The chemical problem at this site on the target, a cupin, is how to grip a surface built mostly from loops and crowded with acidic side chains. Carboxylates are costly to strip of water unless they get a polar partner, while the glycines, alanines and prolines among them offer only small nonpolar surfaces and exposed backbone.

Target sequence: MSDTGDPESVVKRGDDVDYEPVDAAEGLSKGVLLDESDGAPNFAMRRFELAPGAAVPRHTNAVEHEQYVLAGEYVVGIGDEERTVSPGDALLIPAGVEHWYRNEGDEPGAFICAVPNGDDTIELVE

Starting design, a 90-residue helical minibinder: NREEYLKEKERIMEILKKFLKRFRKKADEESLKLISRMEKAAEKEDFEEFKKILEDLKEAMKSAGNKIRRYLEYMMFMARKLIKLNELLQ

This is the structural model for those sequences.
């Protein structure tokens, strides 16, 4: 780690990203791409994978989530709206808004998710 | 309730069968053997065989490259879900 006090740039290789299951959502896994530990002070960038057949239950987050779809076609519920998303789509999930995911396809879904640093507590909804 | 569990089991089974056909096109030789076993188990609804395949999938994960490993993880997820749904239907 540099001891000069200057900010350091970071490039992480995709193959070096560790993915972990998300406890609250079977079939959803999370890879932290860049966050505060890399010197990114304002937000974290994560990549999520949604297994074929996975369903993430209704929940809310304490902060807004901005997403960009990388792969697959899957269904996202946001508030009272339901949409099928595909690669190239961008989503905004406001803080406190109920949302859920369902991948009914035989290919994995994948998306980038950017969140502000701070409390990203997930609250399951009944 | 039983009806909801049965519908979900049928849904995941259909997805698994389609996924296995896709994975077969990308699989290495070891994974092809596991795919074939899972396809047969799915056709017969042999959930005891699903449990055995699940253990062999865990072992295969230890030596798999990153891309293959992710596909093996998807097989494991669907197998676990089907096993659990079948137990709830007993």
């Amino acid at each position: 780690m540099s001891d000069t006090g200057d900010p350091e740039s970071v490039v992480k290789r995709g193959d070096d990203v560790d993915y972990e299951p998300v406890d609250a959502a079977e079939g959803l896994s999370k890879g932290v791409l860049l966050d505060e530990s890399d010197g990114a002070p304002n937000f974290a960038m994560r990549r999520f994978e949604l297994a074929p057949g996975a369903a993430v239950p209704r929940h809310t987050n304490a902060v807004e989530h901005e997403q960009y779809v990388l792969a697959g076609e899957y269904v996202v519920g946001i508030g009272d709206e339901e949409r099928t998303v595909s690669p190239g789509d961008a989503l905004l999930i406001p803080a406190g808004v109920e949302h859920w995911y369902r991948n009914e396809g035989d290919e994995p879904g994948a998306f980038i998710c950017a969140v502000p640093n701070g409390d990203d507590t997930i609250e399951l909804v009944e | 309730n039983r009806e909801e569990y049965l519908k979900e089991k049928e849904r995941i089974m259909e997805i698994l069968k389609k996924f296995l056909k896709r994975f077969r096109k990308k699989a290495d030789e070891e994974s092809l053997k596991l795919i074939s076993r899972m396809e047969k188990a799915a056709e017969k609804e042999d959930f005891e065989e699903f449990k055995k395949i699940l253990e062999d999938l865990k072992e295969a994960m230890k030596s798999a490259g990153n891309k293959i490993r992710r596909y093996l993880e998807y097989m494991m997820f669907m197998a676990r879900k089907l096993i659990k749904l079948n137990e709830l239907l007993q």

All structures and binding effects described here are computed, and none has been measured.

The binder starts with helices 1 and 4 facing the target. On helix 1, I12, I15 and F19 lie against the target's P52–G53 turn, while K18 and R22 reach the acidic loop bearing target D106 and E107. Helix 4 presents N66, R70, Y74, F77 and M78. Each trial modifies the current lead, meaning the best design so far, and is compared with it.

Trial 1, I12M, is computed to be favorable. Both side chains rest against target G53 from helix 1, so the contacts alone don't explain the gain. Flexible, unbranched methionine may settle more comfortably over the glycine backbone. This variant becomes the current lead.

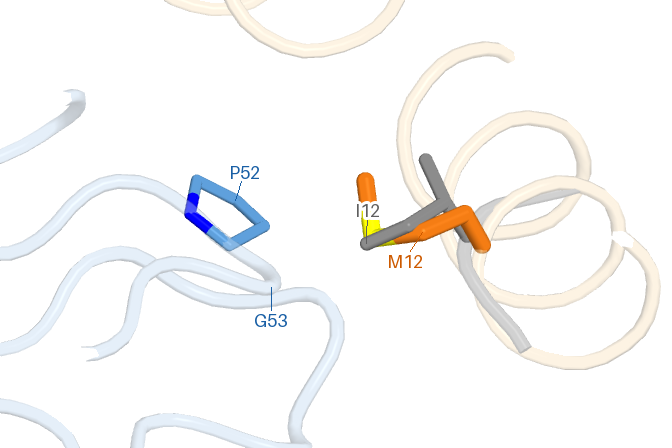
I12M beside target P52 and G53, with the old side chain in gray, the new one in orange and target residues in blue. Dashes in these pictures mark polar contacts in a single prediction; the text goes by what most predictions agree on, which may be fewer bonds.

Trial 2, F47I/L54I, leaves predicted affinity about level. Both positions are on binder helix 3 and have no lasting contact with the target before or after. The substitutions keep them hydrophobic, and neither is retained.

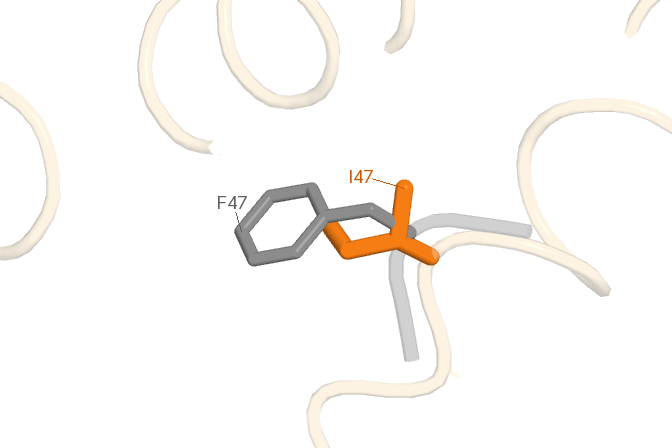
F47I in the binder, with no target residue near enough to draw.

In trial 3, R11A/N66W, predicted affinity falls sharply. In the current lead, R11 on helix 1 only grazes target G53, N103 and E104, while N66 on helix 4 hydrogen-bonds to the backbone of target D15. The variant cannot be placed reliably on the target. Replacing a small amide with a bulky indole could crowd that backbone, but the effect can't be separated from the loss of the arginine. Both substitutions are dropped.

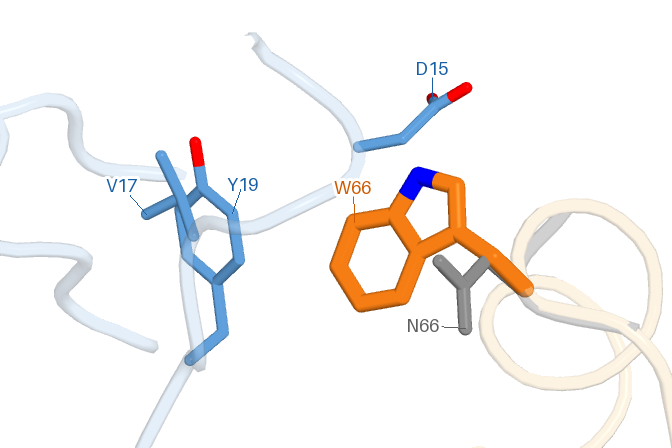
N66W laid onto the earlier design's pose, near target D15, V17 and Y19.

Trial 4, A64G/R70M, is predicted to destabilize the complex severely. Binder A64 sits in a loop without a regular target partner, whereas R70 on helix 4 lies against target E49 and forms a salt bridge with it, despite the like charge of target R47 nearby. No convincing binding mode emerges for the variant. Methionine cannot supply that salt bridge, which is a plausible cause, although glycine might also loosen the loop. The current lead stands.

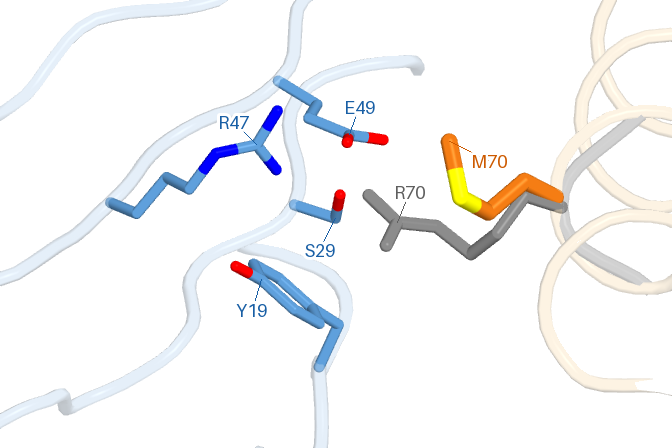
R70M superimposed on the earlier design's pose, with target Y19, S29, R47 and E49.

Trial 5, F77V, underperforms in silico by a wide margin. The phenylalanine on helix 4 spans target E26, G27, A51, G53 and A54, linking two stretches of the chain, and with valine the binder's placement becomes uncertain. A broad, flat ring suits a surface of small residues and backbone, and valine presumably lacks the reach to cover it. F77 stays.

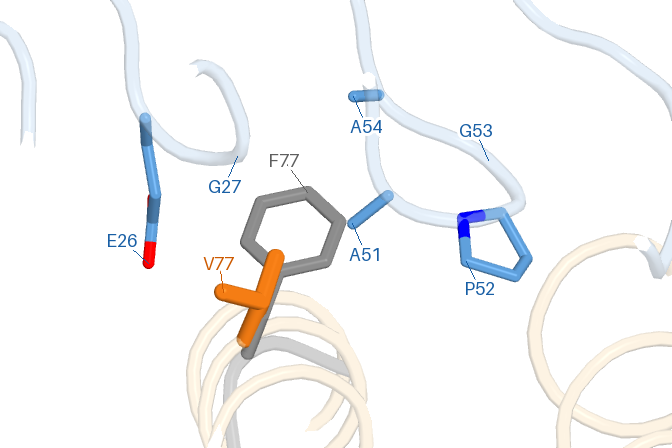
F77V with target E26, G27 and A51 through A54.

Trial 6, R22H, is computed to be unfavorable. The arginine on helix 1 forms a salt bridge with target D106 and leans on E107, whereas histidine only brushes them. Being shorter and mostly uncharged at neutral pH, it is probably a poorer partner for this acidic loop, and it is not kept.

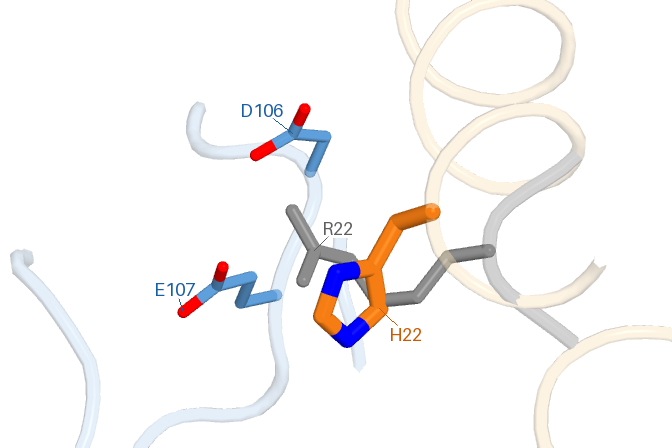
R22H next to target D106 and E107.

With Y74M in trial 7, predicted affinity rises. The tyrosine on helix 4 hydrogen-bonds to target E49 and touches A51, P52 and P108. Methionine gives up the hydrogen bond and the P52 contact, fitting against target E49, A51 and P108. Elsewhere, binder K81 gains a hydrogen bond to the backbone of target G53, and binder I15 loses touch with target G53 and E104. The slimmer side chain may let the helices reseat, so a residue that makes a hydrogen bond isn't automatically the better choice. M74 joins M12 in the current lead.

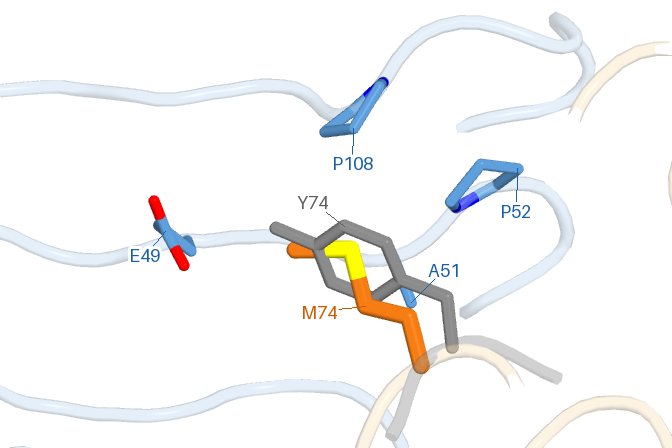
Y74M among target E49, A51, P52 and P108.

Trial 8, S31A, is computed to be neutral. Alanine generally suits a helix better than serine, but this position on binder helix 2 doesn't engage the target with either residue. The serine remains.

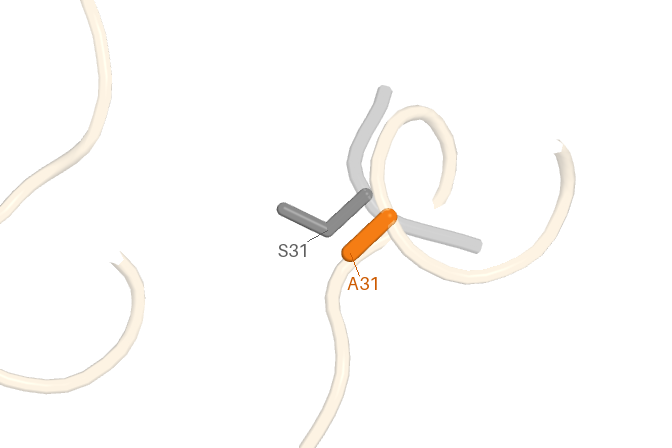
S31A in the binder, with no target residue within drawing range.

Trial 9, F77K, is predicted to destabilize the complex greatly. The ring covering target E26, G27, A51, G53 and A54 is gone, and no dependable bound arrangement is found. Lysine is long and could in principle pair with target E26, yet like valine it is rejected. Together, the two results suggest that this patch needs a wide nonpolar face.

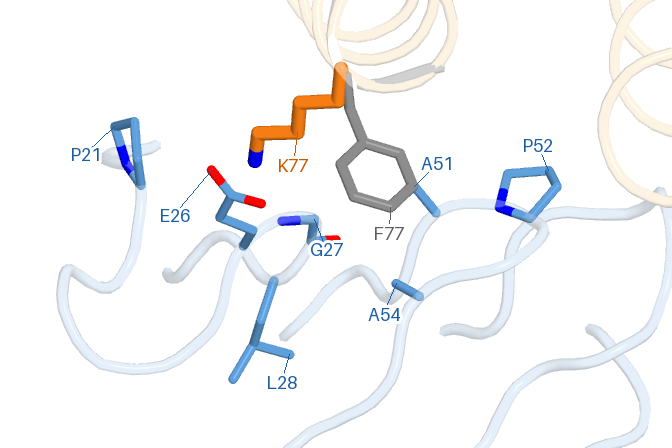
F77K laid onto the earlier design's pose, near target residues including E26, G27, A51 and A54.

Predicted affinity holds about steady in trial 10, R11E. The arginine skims target G53 and E104, the glutamate has no persistent contact, and binder K81 loses its hydrogen bond to target G53. Tolerance of a charge reversal suggests that binder position 11 is peripheral, which shifts suspicion in trial 3 toward N66W. The current lead is unchanged.

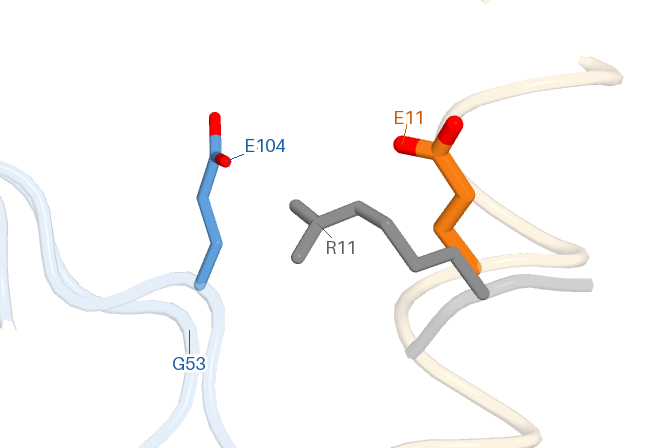
R11E with target G53 and E104.

Trial 11, M12T/R70M, is computed to be strongly unfavorable and is discarded. Beforehand, binder M12 touches target G53, while binder R70 lies along target Y19 and E49 and pairs with the E49 carboxylate. The variant's position is too uncertain to assign contacts. Both variants containing R70M have now fared very poorly, which points to the arginine, though each carries a second substitution that could contribute.

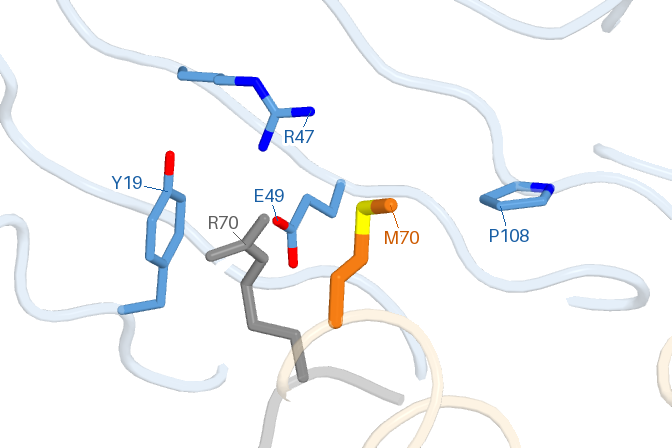
R70M near target Y19, R47, E49 and P108.

Trial 12, K18N, performs on a par with the current lead in silico. Both residues touch target D106 from helix 1, and asparagine adds a hydrogen bond to it. That bond may merely offset the loss of a positive charge beside an acidic loop. K18 is kept.

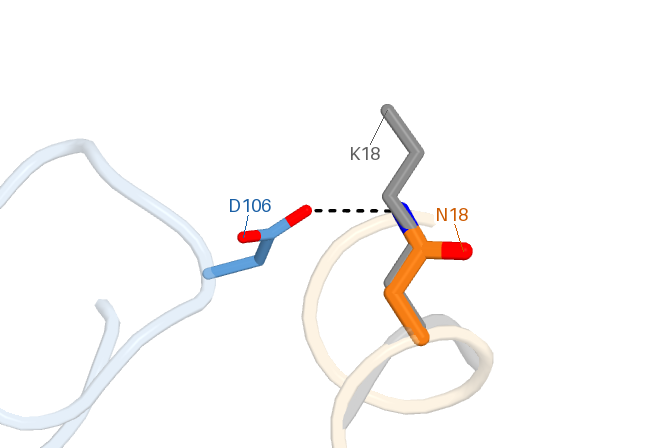
K18N beside target D106.

Predicted affinity falls in trial 13, F19L/R22K. On helix 1, leucine preserves the phenylalanine's contact with target P52 and adds P108, but lysine loses the salt bridge to target D106 and scarcely reaches E107. Binder R11 gains a hydrogen bond to the backbone of target E104, while binder N66 loses its bond to target D15 and binder R70 no longer nestles against target E49. Read alongside R22H, this suggests that arginine's reach and forked head matter beyond its charge, although F19L may share the blame. Neither is carried forward.

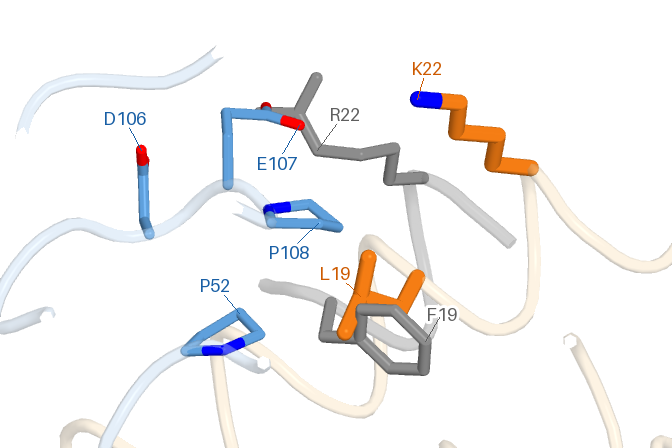
F19L/R22K with target P52, D106, E107 and P108.

Trial 14, N66M, makes little difference to predicted affinity and is not adopted. In the current lead, asparagine hydrogen-bonds to the backbone of target D15 and V17, and methionine trades those bonds for contact with target D18. The bonds therefore look replaceable. If tryptophan is the problem in trial 3, its bulk is the likelier reason.

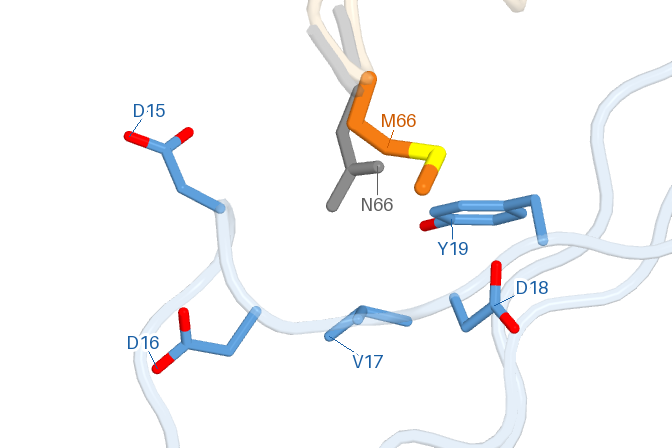
N66M alongside target D15 through Y19.

Trial 15, L57I/K84R, is predicted to stabilize the complex. Binder position 57 on helix 3 has no regular target contact in either form. On helix 4, K84 has no settled partner, but R84 forms a salt bridge with target E26, at the edge of the patch under binder F77. That pairing is the most visible explanation, though a contribution from L57I within the binder can't be excluded. Both enter the current lead.

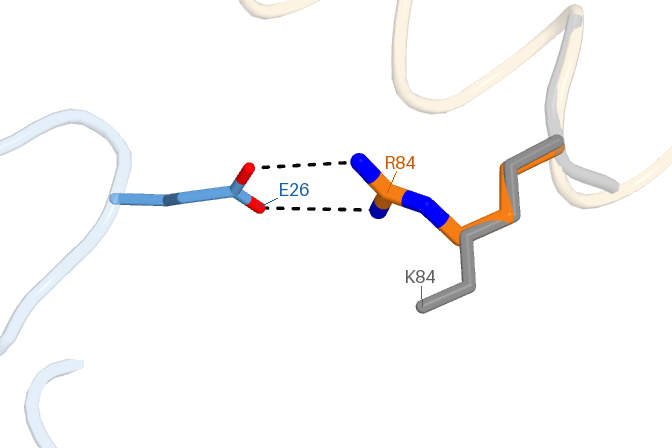
K84R beside target E26.

Trial 16, L16F/M74Y, underperforms in silico. Binder position 16 on helix 1 engages the target with neither side chain. The restored tyrosine recovers its hydrogen bond to target E49 and its contact with P52. Target G53 regains binder I15 but loses both its contact with binder F77 and its backbone hydrogen bond to binder K81. This largely reverses trial 7, making tyrosine the likelier cause, and the pair is set aside.

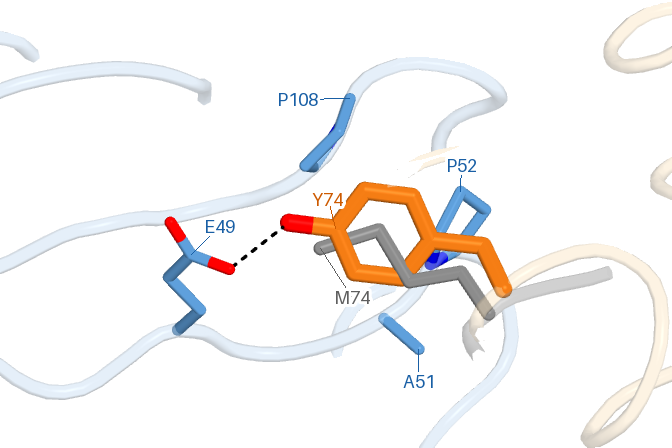
M74Y among target E49, A51, P52 and P108.

Trial 17, L16F/F47I, outperforms the current lead in silico. Neither binder position has a lasting target contact before or after, although binder I15 now also touches target D106. Repacking within the binder may adjust how helix 1 is presented, but the contacts don't establish that. Neither substitution has been tried alone, so the credit goes to the pair, and both are kept.

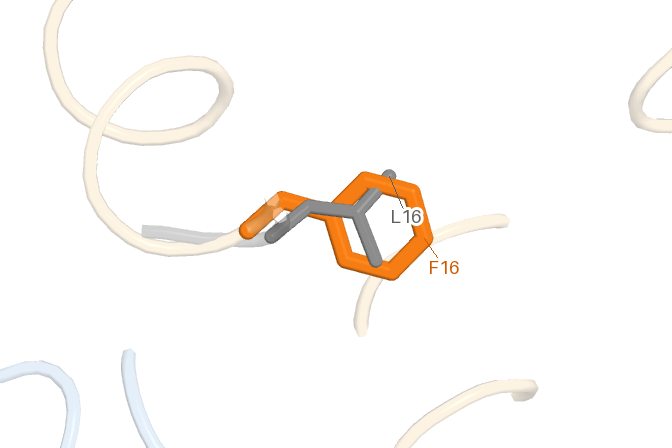
L16F in the binder, with no target residue close enough to show.

That variant is the best design overall. It carries I12M/L16F/F47I/L57I/Y74M/K84R, far outperforms the starting design in silico, and has a confidently predicted interface.

Final sequence: NREEYLKEKERMMEIFKKFLKRFRKKADEESLKLISRMEKAAEKEDIEEFKKILEDIKEAMKSAGNKIRRYLEMMMFMARKLIRLNELLQ

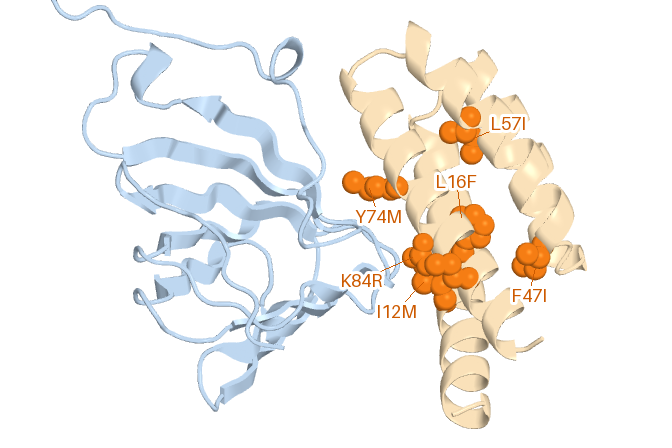
The whole final complex, with the target in pale blue, the binder in pale orange and side chains that differ from the start as orange spheres.

For this target, the predictions favor a nonpolar center bordered by arginines. The clearest requirement is a broad ring at binder position 77, covering the small residues around target G27 and A51–A54. Methionine is preferred to tyrosine at binder position 74, against target E49, A51 and P108, and to isoleucine at binder position 12, over target G53. Binder I15, F19 and M78 surround target P52, binder Y71 meets target P108, and binder K81 bonds to the backbone of target G53. Around them, binder R22, R70 and R84 pair with target D106, E49 and E26 respectively, although only R22 is tested by a single substitution.

Binder positions 11, 18 and 66 accept some variation with no predicted gain. The predictions argue against valine or lysine in place of the ring at 77 and against histidine at 22. More tentatively, since the evidence comes from paired substitutions, they also disfavor lysine at 22, an uncharged methionine at 70 and anything as bulky as tryptophan at 66.